Mutating a nanobody against the phosphocarrier protein HPr

HPr is a small protein that relays phosphoryl groups in bacterial phosphotransferase systems, and the version targeted here came from Burkholderiaceae. The site was a patch of helical surface, with exposed methionines, bordered by loops that offered both side chains and backbone groups to a binder.

The target sequence was: MLEEQVYVGGRFGLNGYRSALVATTASRFVSDITCTSHGKAVNAKDVMSVMTLCAPSGTVIRITAIGPDEAQAARALVSVLSADDTV

The starting nanobody was: EVQLVESGGGLVQPGGSLRLSCAASGFTFSDYWLYWVRQAPGKGLEWVSEIFDDGSGIKYADSVEGRFTISRDNAKNTLYLQMNSLRPEDTAVYYCAKPWRDEDDPDNVGLSRGQGTLVTVSS

Backbone model:
């Protein structure tokens, strides 16, 4: 099990676009991946669940990854969640 | 009570167009970001598009970008999705969605959505 914390980057927080990117990125890994905000935990591979976090910019998200590729999964999710607004 | 009512779906041939509407009530429409999501038969929900409360911040899923246009009319409490160049893979029930957060419990959050409107793209 690997646990990381990350601040949500950019101006728009965890919008639908970022949530879809989280889910697509998480789905590339075998590990089970959970994102937790303010005690609500969601499956990072399910875009609708990630969108329900409604995390504003600067919110702390806890990433929990469990599996054979947990380190790579956690690093990838940190990168997606902490990135500034993209084009 | 929050209400979201989608309409404008129907049967259309590939290459055709439809305009979806979402009539909203029971909340201050102009305060909220809004989403379109869809669910193809036998599949999970897919995020399609989003728009900020002021009409800015428009984003689309890669699969619909260039073909769909989201807009809102805050005076009429209505969200729109103009769908052009429709393909069979666009067949789905389309929902508008609104975020909510419990004022007394910030961990209690979610998305409200309506009943959906069916779009079928078929020869």
């Amino acid at each position: 099990m690997l646990e990381e914390q990350v601040y949500v980057g950019g101006r728009f927080g965890l919008n639908g676009y970022r949530s879809a990117l989280v889910a697509t990125t998480a789905s590339r890994f075998v590990s089970d991946i959970t994102c937790t905000s303010h005690g609500k935990a969601v499956n990072a591979k399910d875009v609708m669940s990630v969108m329900t976090l409604c995390a504003p910019s600067g919110t702390v998200i806890r990433i929990t990854a469990i599996g054979p590729d947990e380190a790579q999964a956690a690093r990838a999710l940190v990168s997606v969640l902490s990135a500034d607004d993209t084009v | 009570e929050v209400q979201l009512v989608e309409s404008g779906g129907g049967l259309v041939q590939p290459g055709g167009s439809l305009r979806l509407s979402c009539a909203a009530s029971g909340f201050t429409f102009s305060d909220y970001w809004l989403y379109w999501v869809r669910q193809a038969p036998g599949k999970g929900l897919e995020w399609v598009s989003e728009i900020f409360d002021d009409g800015s911040g428009i984003k689309y899923a890669d699969s619909v970008e260039g073909r769909f246009t989201i807009s809102r009319d805050n005076a009429k409490n209505t969200l729109y999705l103009q769908m052009n160049s429709l393909r069979p893979e666009d067949t789905a029930v389309y929902y508008c969605a609104k975020p909510w957060r419990d004022e007394d419990d910030p961990d209690n959050v979610g998305l409200s959505r309506g009943q959906g409107t069916l779009v079928t793209v078929s020869s």

All structures and binding changes here came from a model's predictions of each variant's interface, not from measurement. Residues are numbered sequentially along each chain, without an antibody numbering scheme.

In the starting complex, the nanobody's Tyr35, Leu45, Trp47 and Leu111 covered the helical patch around HPr's Gly16, Met48 and Met51. Its Glu50 hydrogen-bonded to HPr's Asn15 and the backbone of Gly16 and Tyr17, while its Trp33 and Phe52 lay against HPr's Phe12. The third binding loop, CDR3, reached HPr's His38 and Cys54. A script chose the mutations, and each candidate was built on the current lead and compared with it.

The first candidate changed the nanobody's proline 99 to glutamate, in CDR3, and performed about the same in silico. Proline had only grazed HPr's Cys54, whereas glutamate rested against it, but the binder's Val109 lost contact with HPr's Lys40. The starting design remained the current lead.

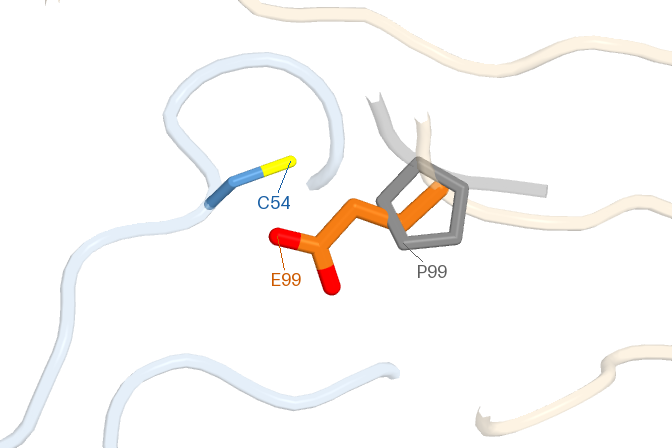
Proline 99 to glutamate beside HPr's Cys54, with the old side chain in gray, the new one in orange and the target in blue. Dashes in these pictures mark polar contacts in a single prediction; the text follows the consensus of the predictions, so the two can differ.

Tryptophan 33 to phenylalanine, in CDR1, came paired with proline 99 to glutamate, and the candidate underperformed in silico. Tryptophan had lain against HPr's Phe12 and Asn15. The variant could not be placed reliably on the target, so no new contacts were available to explain the drop.

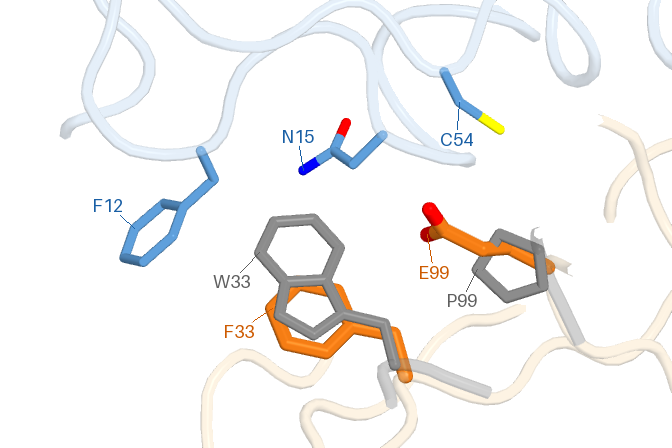
Tryptophan 33 to phenylalanine and proline 99 to glutamate, with HPr's Phe12, Asn15 and Cys54.

Combining tyrosine 35 to tryptophan in CDR1 with aspartate 107 to leucine in CDR3 was expected to give a weaker binder. The tyrosine had touched HPr's Gly16 and Met51, and the aspartate HPr's His38. No dependable binding arrangement emerged. Crowding by the larger ring or removal of an acid beside the histidine could have been responsible.

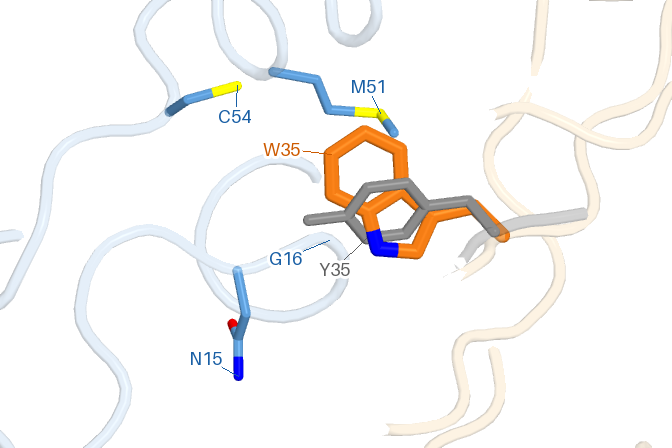
Tyrosine 35 to tryptophan, with HPr's Asn15, Gly16, Met51 and Cys54.

The next candidate carried tyrosine 32 to glycine in CDR1 and phenylalanine 52 to lysine in CDR2. It outperformed the starting design in silico by a wide margin and became the current lead. Position 32 had no consistent target contact before or after, and lysine took over the contact with HPr's Phe12, as its long hydrocarbon stem allows. Elsewhere, the binder's Tyr35 gained a hydrogen bond to the backbone of HPr's Gly16, and its Pro99 and Pro106 settled against HPr's Cys54 and His38, respectively. The loops may have seated better overall, though neither mutation could be credited alone.

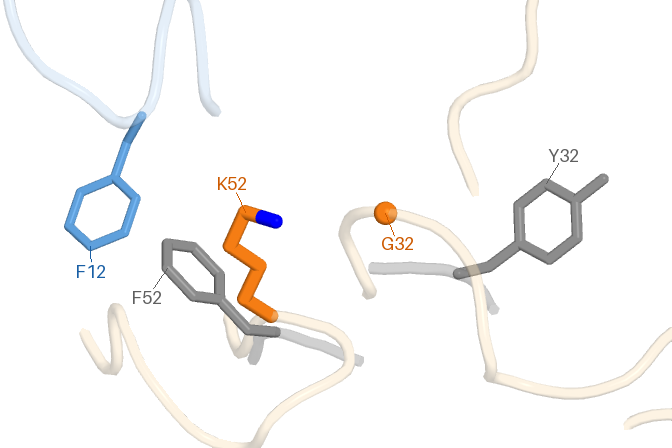
Phenylalanine 52 to lysine and tyrosine 32 to glycine, with HPr's Phe12.

Serine 56 to tyrosine, in CDR2, left predicted binding essentially unchanged. Serine had just brushed HPr's Phe12, and the larger ring found no lasting partner, while the binder's Pro99 slipped from HPr's Cys54. The mutation was not kept.

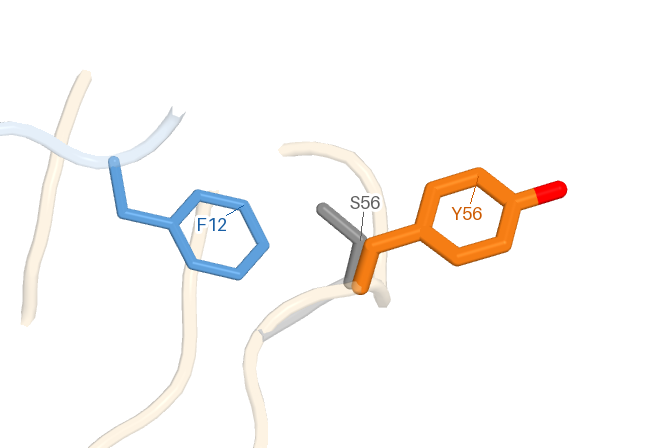
Serine 56 to tyrosine, with HPr's Phe12.

Proline 99 to glutamate was then tried with Gly32 and Lys52 in place. This candidate was expected to be a stronger binder and became the current lead. Both side chains touched HPr's Cys54, and the binder's Pro106 and Val109 lost their respective contacts with HPr's His38 and Lys40, so the contacts did not explain the gain. The same mutation had been neutral earlier, suggesting that its value depended on the surrounding loops.

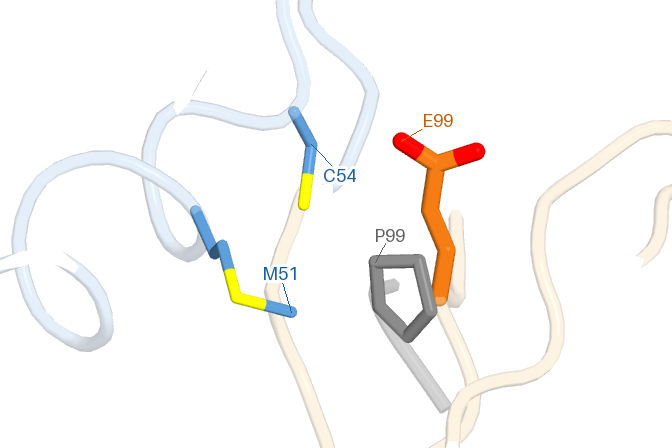
Proline 99 to glutamate, with HPr's Met51 and Cys54.

Glycine 110 to alanine, in CDR3, underperformed in silico. Glycine had skimmed HPr's Thr52 and Cys54, and alanine skimmed only Cys54. With so little contact involved, the cost may have come from restricting the loop, since glycine can adopt backbone angles that alanine disfavors.

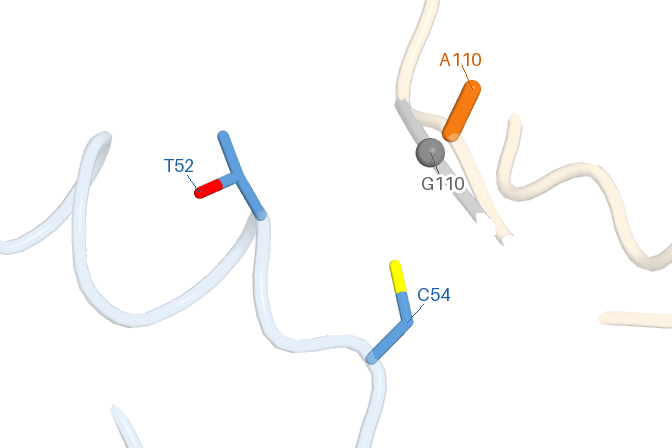
Glycine 110 to alanine, with HPr's Thr52 and Cys54.

Tried alone, tryptophan 33 to phenylalanine roughly matched the current lead in silico. Phenylalanine preserved the contacts with HPr's Phe12 and Asn15 but, lacking a ring nitrogen, gave up the hydrogen bond that tryptophan now made to the Phe12 backbone. That bond appeared dispensable here, although the lead kept its tryptophan.

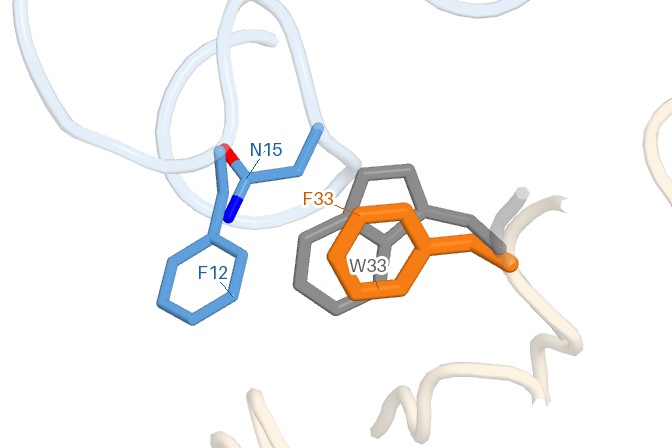
Tryptophan 33 to phenylalanine, with HPr's Phe12 and Asn15.

When tryptophan 33 to phenylalanine was joined by tryptophan 100 to tyrosine in CDR3, the expected result was a weaker binder. Phe33 still met HPr's Phe12 and Asn15, and neither residue at 100 held a target contact. However, the binder's Arg101 left HPr's Pro56 and its Leu111 left HPr's Met48, which its Val37 now touched. Since Phe33 alone had been tolerated, Trp100 may have helped indirectly by supporting the shape of CDR3.

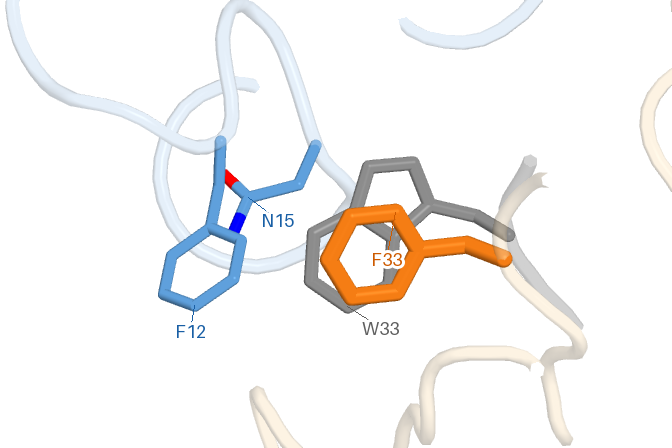
Tryptophan 33 to phenylalanine, one of the paired mutations, with HPr's Phe12 and Asn15.

Glutamate 50 to tyrosine, in CDR2, underperformed severely in silico. Glutamate had hydrogen-bonded to HPr's Asn15 and the backbone of Gly16 and Tyr17, and with tyrosine the model found no convincing way to dock the nanobody. A carboxylate suits the exposed backbone amides at the start of a helix, and a bulky, neutral ring probably could not take its place.

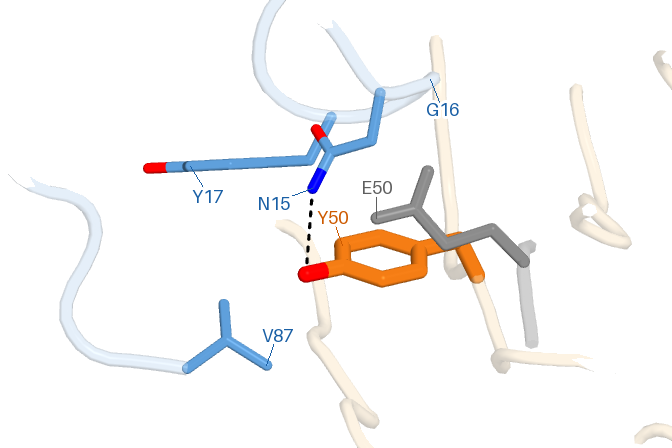
Glutamate 50 to tyrosine, with HPr's Asn15, Gly16 and Tyr17.

With tyrosine 35 to methionine, the nanobody was expected to be a much weaker binder. Methionine still touched HPr's Gly16 but lost both the hydrogen bond to its backbone and the contact with HPr's Met51. The spot seemed to favor tyrosine's combination of a flat ring and a polar tip.

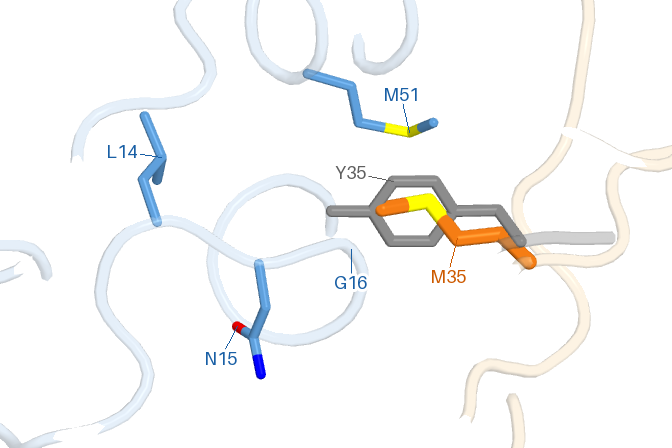
Tyrosine 35 to methionine, with HPr's Leu14, Asn15, Gly16 and Met51.

Glycine 57 to tyrosine in CDR2, together with aspartate 107 to glutamate, made little difference in silico. Tyrosine turned a glancing contact with HPr's Phe12 into a fuller one, and glutamate added a hydrogen bond to HPr's His38. Meanwhile, the binder's Arg101 and Leu111 lost HPr's Pro56 and Met48, respectively. Gains and losses may have cancelled, and neither mutation was kept.

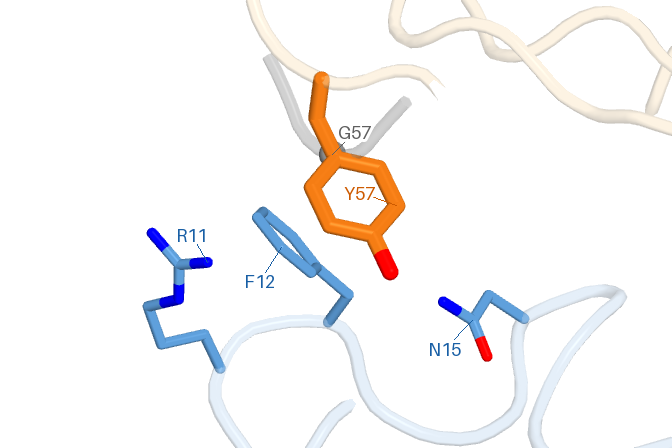
Glycine 57 to tyrosine, with HPr's Arg11, Phe12 and Asn15.

A candidate with serine 56 to valine and, in CDR3, leucine 111 to lysine greatly underperformed in silico. Its position on HPr was left uncertain. Serine had hardly reached the target, whereas leucine had sat against HPr's Met48 and Met51. Placing a charge on that greasy patch was the likelier problem, though it was not tested separately.

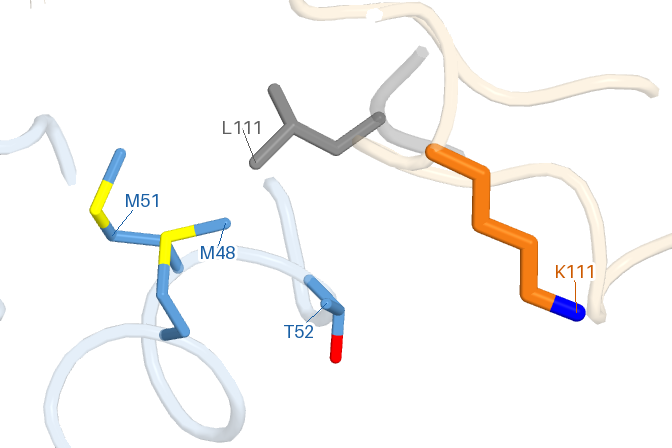
Leucine 111 to lysine, with HPr's Met48, Met51 and Thr52.

Lysine 59 to isoleucine in CDR2, plus glutamate 99 to isoleucine, was expected to yield a far weaker binder. Ile59 retained the contact with HPr's Tyr17, and Ile99 reached HPr's Met51 as well as Cys54. The binder's Val37 and Val109 also picked up contacts, but its Trp47 and Leu111 both came off HPr's Met51. The new hydrophobic contacts may have displaced a better arrangement around that methionine.

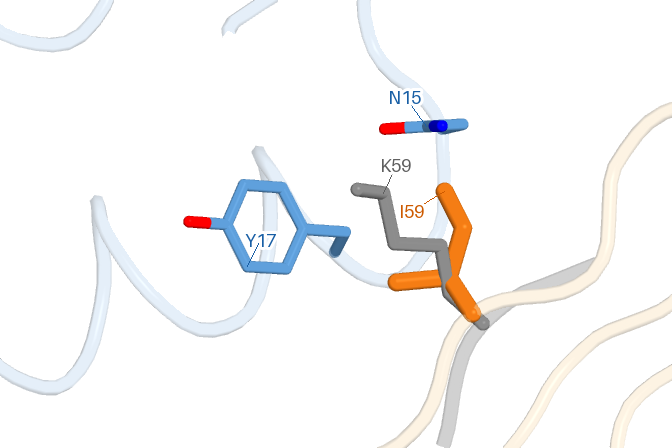
Lysine 59 to isoleucine, with HPr's Asn15 and Tyr17.

Next came lysine 52 to asparagine with glutamate 99 back to proline, a pair that underperformed heavily in silico. The new residues only grazed HPr's Phe12 and Cys54, respectively, and neighboring CDR3 contacts shifted around HPr's Leu53 and Cys54. Undoing the earlier gain at 99 probably explained part of the loss, and the shorter, polar asparagine may have added to it.

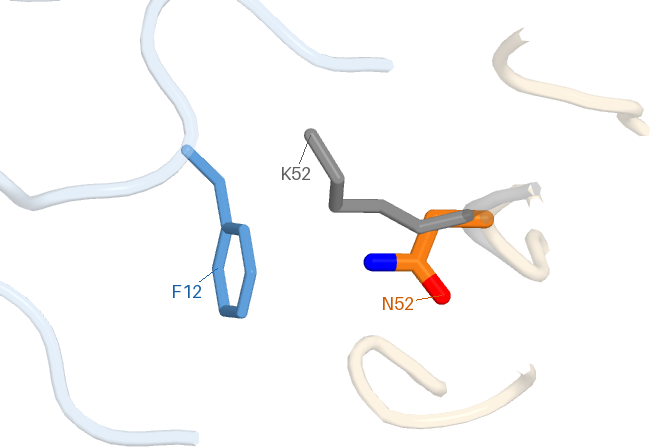
Lysine 52 to asparagine, with HPr's Phe12.

Serine 56 to phenylalanine and glycine 57 to tryptophan together gave a candidate expected to be a weaker binder. Both original residues had lightly touched HPr's Phe12. Tryptophan now lay against it, while phenylalanine found no stable contact. The contacts did not account for the decline, though replacing glycine might have strained the CDR2 turn.

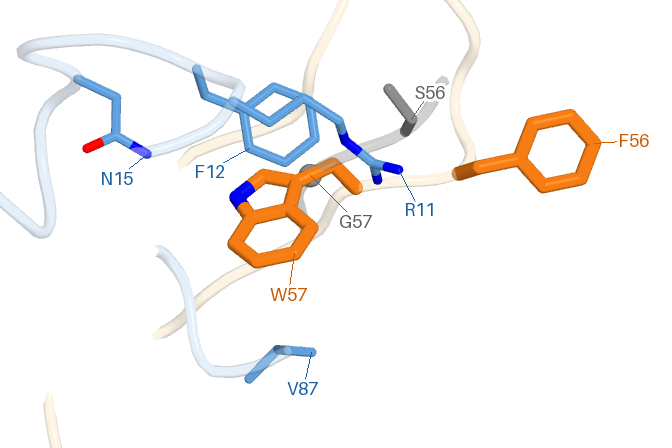
Glycine 57 to tryptophan and serine 56 to phenylalanine, with HPr's Arg11, Phe12, Asn15 and Val87.

Tryptophan 33 to glycine underperformed the current lead in silico. Removing the side chain erased its contacts with HPr's Phe12 and Asn15, and the binder's Arg101 lost HPr's Pro56. Set beside the neutral phenylalanine swap, this suggested that the ring's packing mattered more than its hydrogen bond.

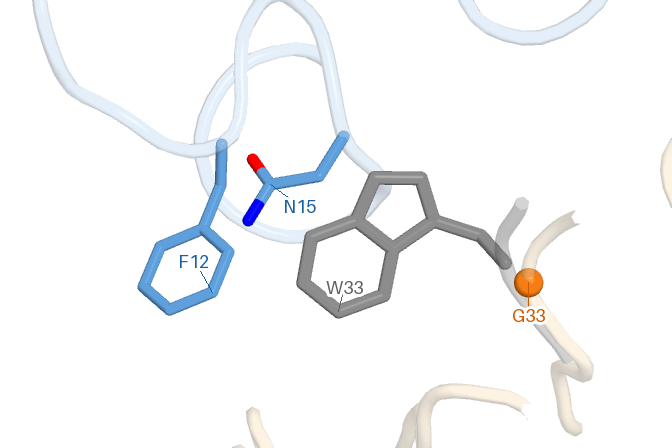
Tryptophan 33 to glycine, with HPr's Phe12 and Asn15.

Changing lysine 52 to leucine produced no appreciable shift in predicted binding. Leucine leaned on HPr's Phe12 as lysine had, implying that a positive charge was not required there. Lysine stayed in the lead.

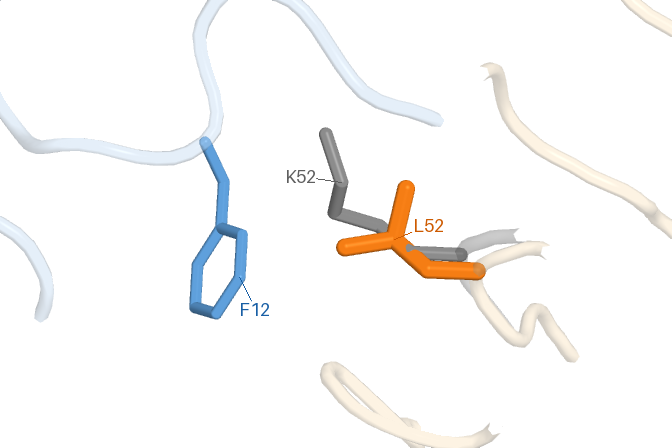
Lysine 52 to leucine, with HPr's Phe12.

Tryptophan 33 to phenylalanine with glycine 57 to valine underperformed in silico. Phe33 again kept its packing without the hydrogen bond, and valine made fuller contact with HPr's Phe12, but the binder's Glu99 lost HPr's Cys54. Because Phe33 alone had been neutral, the valine or the combination was the probable cause.

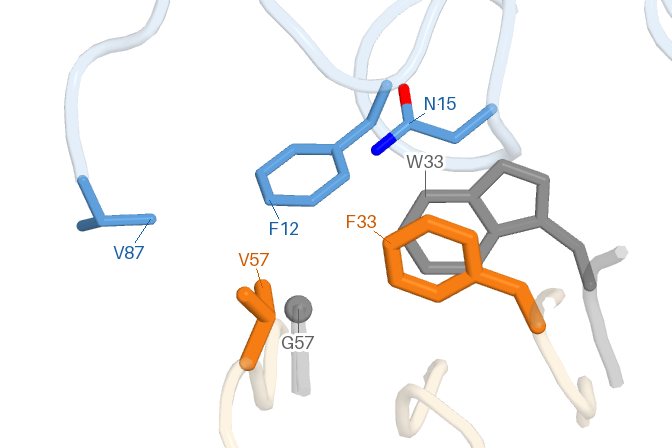
Tryptophan 33 to phenylalanine and glycine 57 to valine, with HPr's Phe12, Asn15 and Val87.

The best design overall carried tyrosine 32 to glycine, phenylalanine 52 to lysine and proline 99 to glutamate. It was expected to be a much stronger binder than the starting nanobody, although its interface was predicted with only moderate confidence.

Its sequence was: EVQLVESGGGLVQPGGSLRLSCAASGFTFSDGWLYWVRQAPGKGLEWVSEIKDDGSGIKYADSVEGRFTISRDNAKNTLYLQMNSLRPEDTAVYYCAKEWRDEDDPDNVGLSRGQGTLVTVSS

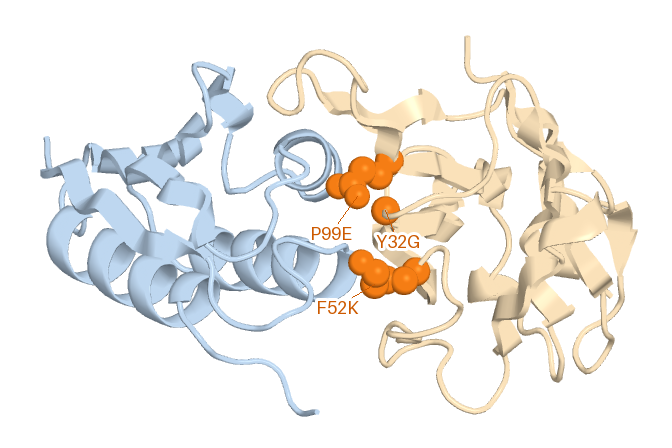
The whole final complex, with HPr in pale blue, the nanobody in pale orange and the side chains that differ from the start as orange spheres.

Against this target, the predictions favored a binder with a polar anchor beside a hydrophobic patch. The anchor was the nanobody's Glu50 and Tyr35, hydrogen-bonding to HPr's Asn15 to Tyr17 segment. The patch was its Leu45, Trp47 and Leu111, covering HPr's Met48 and Met51. Against HPr's Phe12, the predictions favored an aromatic residue at binder position 33 and lysine or leucine at 52, both tested alongside Gly32. In that setting, CDR3 did best with glutamate at 99 beside HPr's Cys54, and with its own Trp100 and Gly110 retained.

The predictions argued against replacing either anchor residue or stripping the ring from position 33 and, less directly, against a charge at 111 or asparagine at 52. Larger residues at binder positions 56 and 57 never came with an improvement, even when they touched more of HPr, so extra contact alone was a poor guide to predicted binding.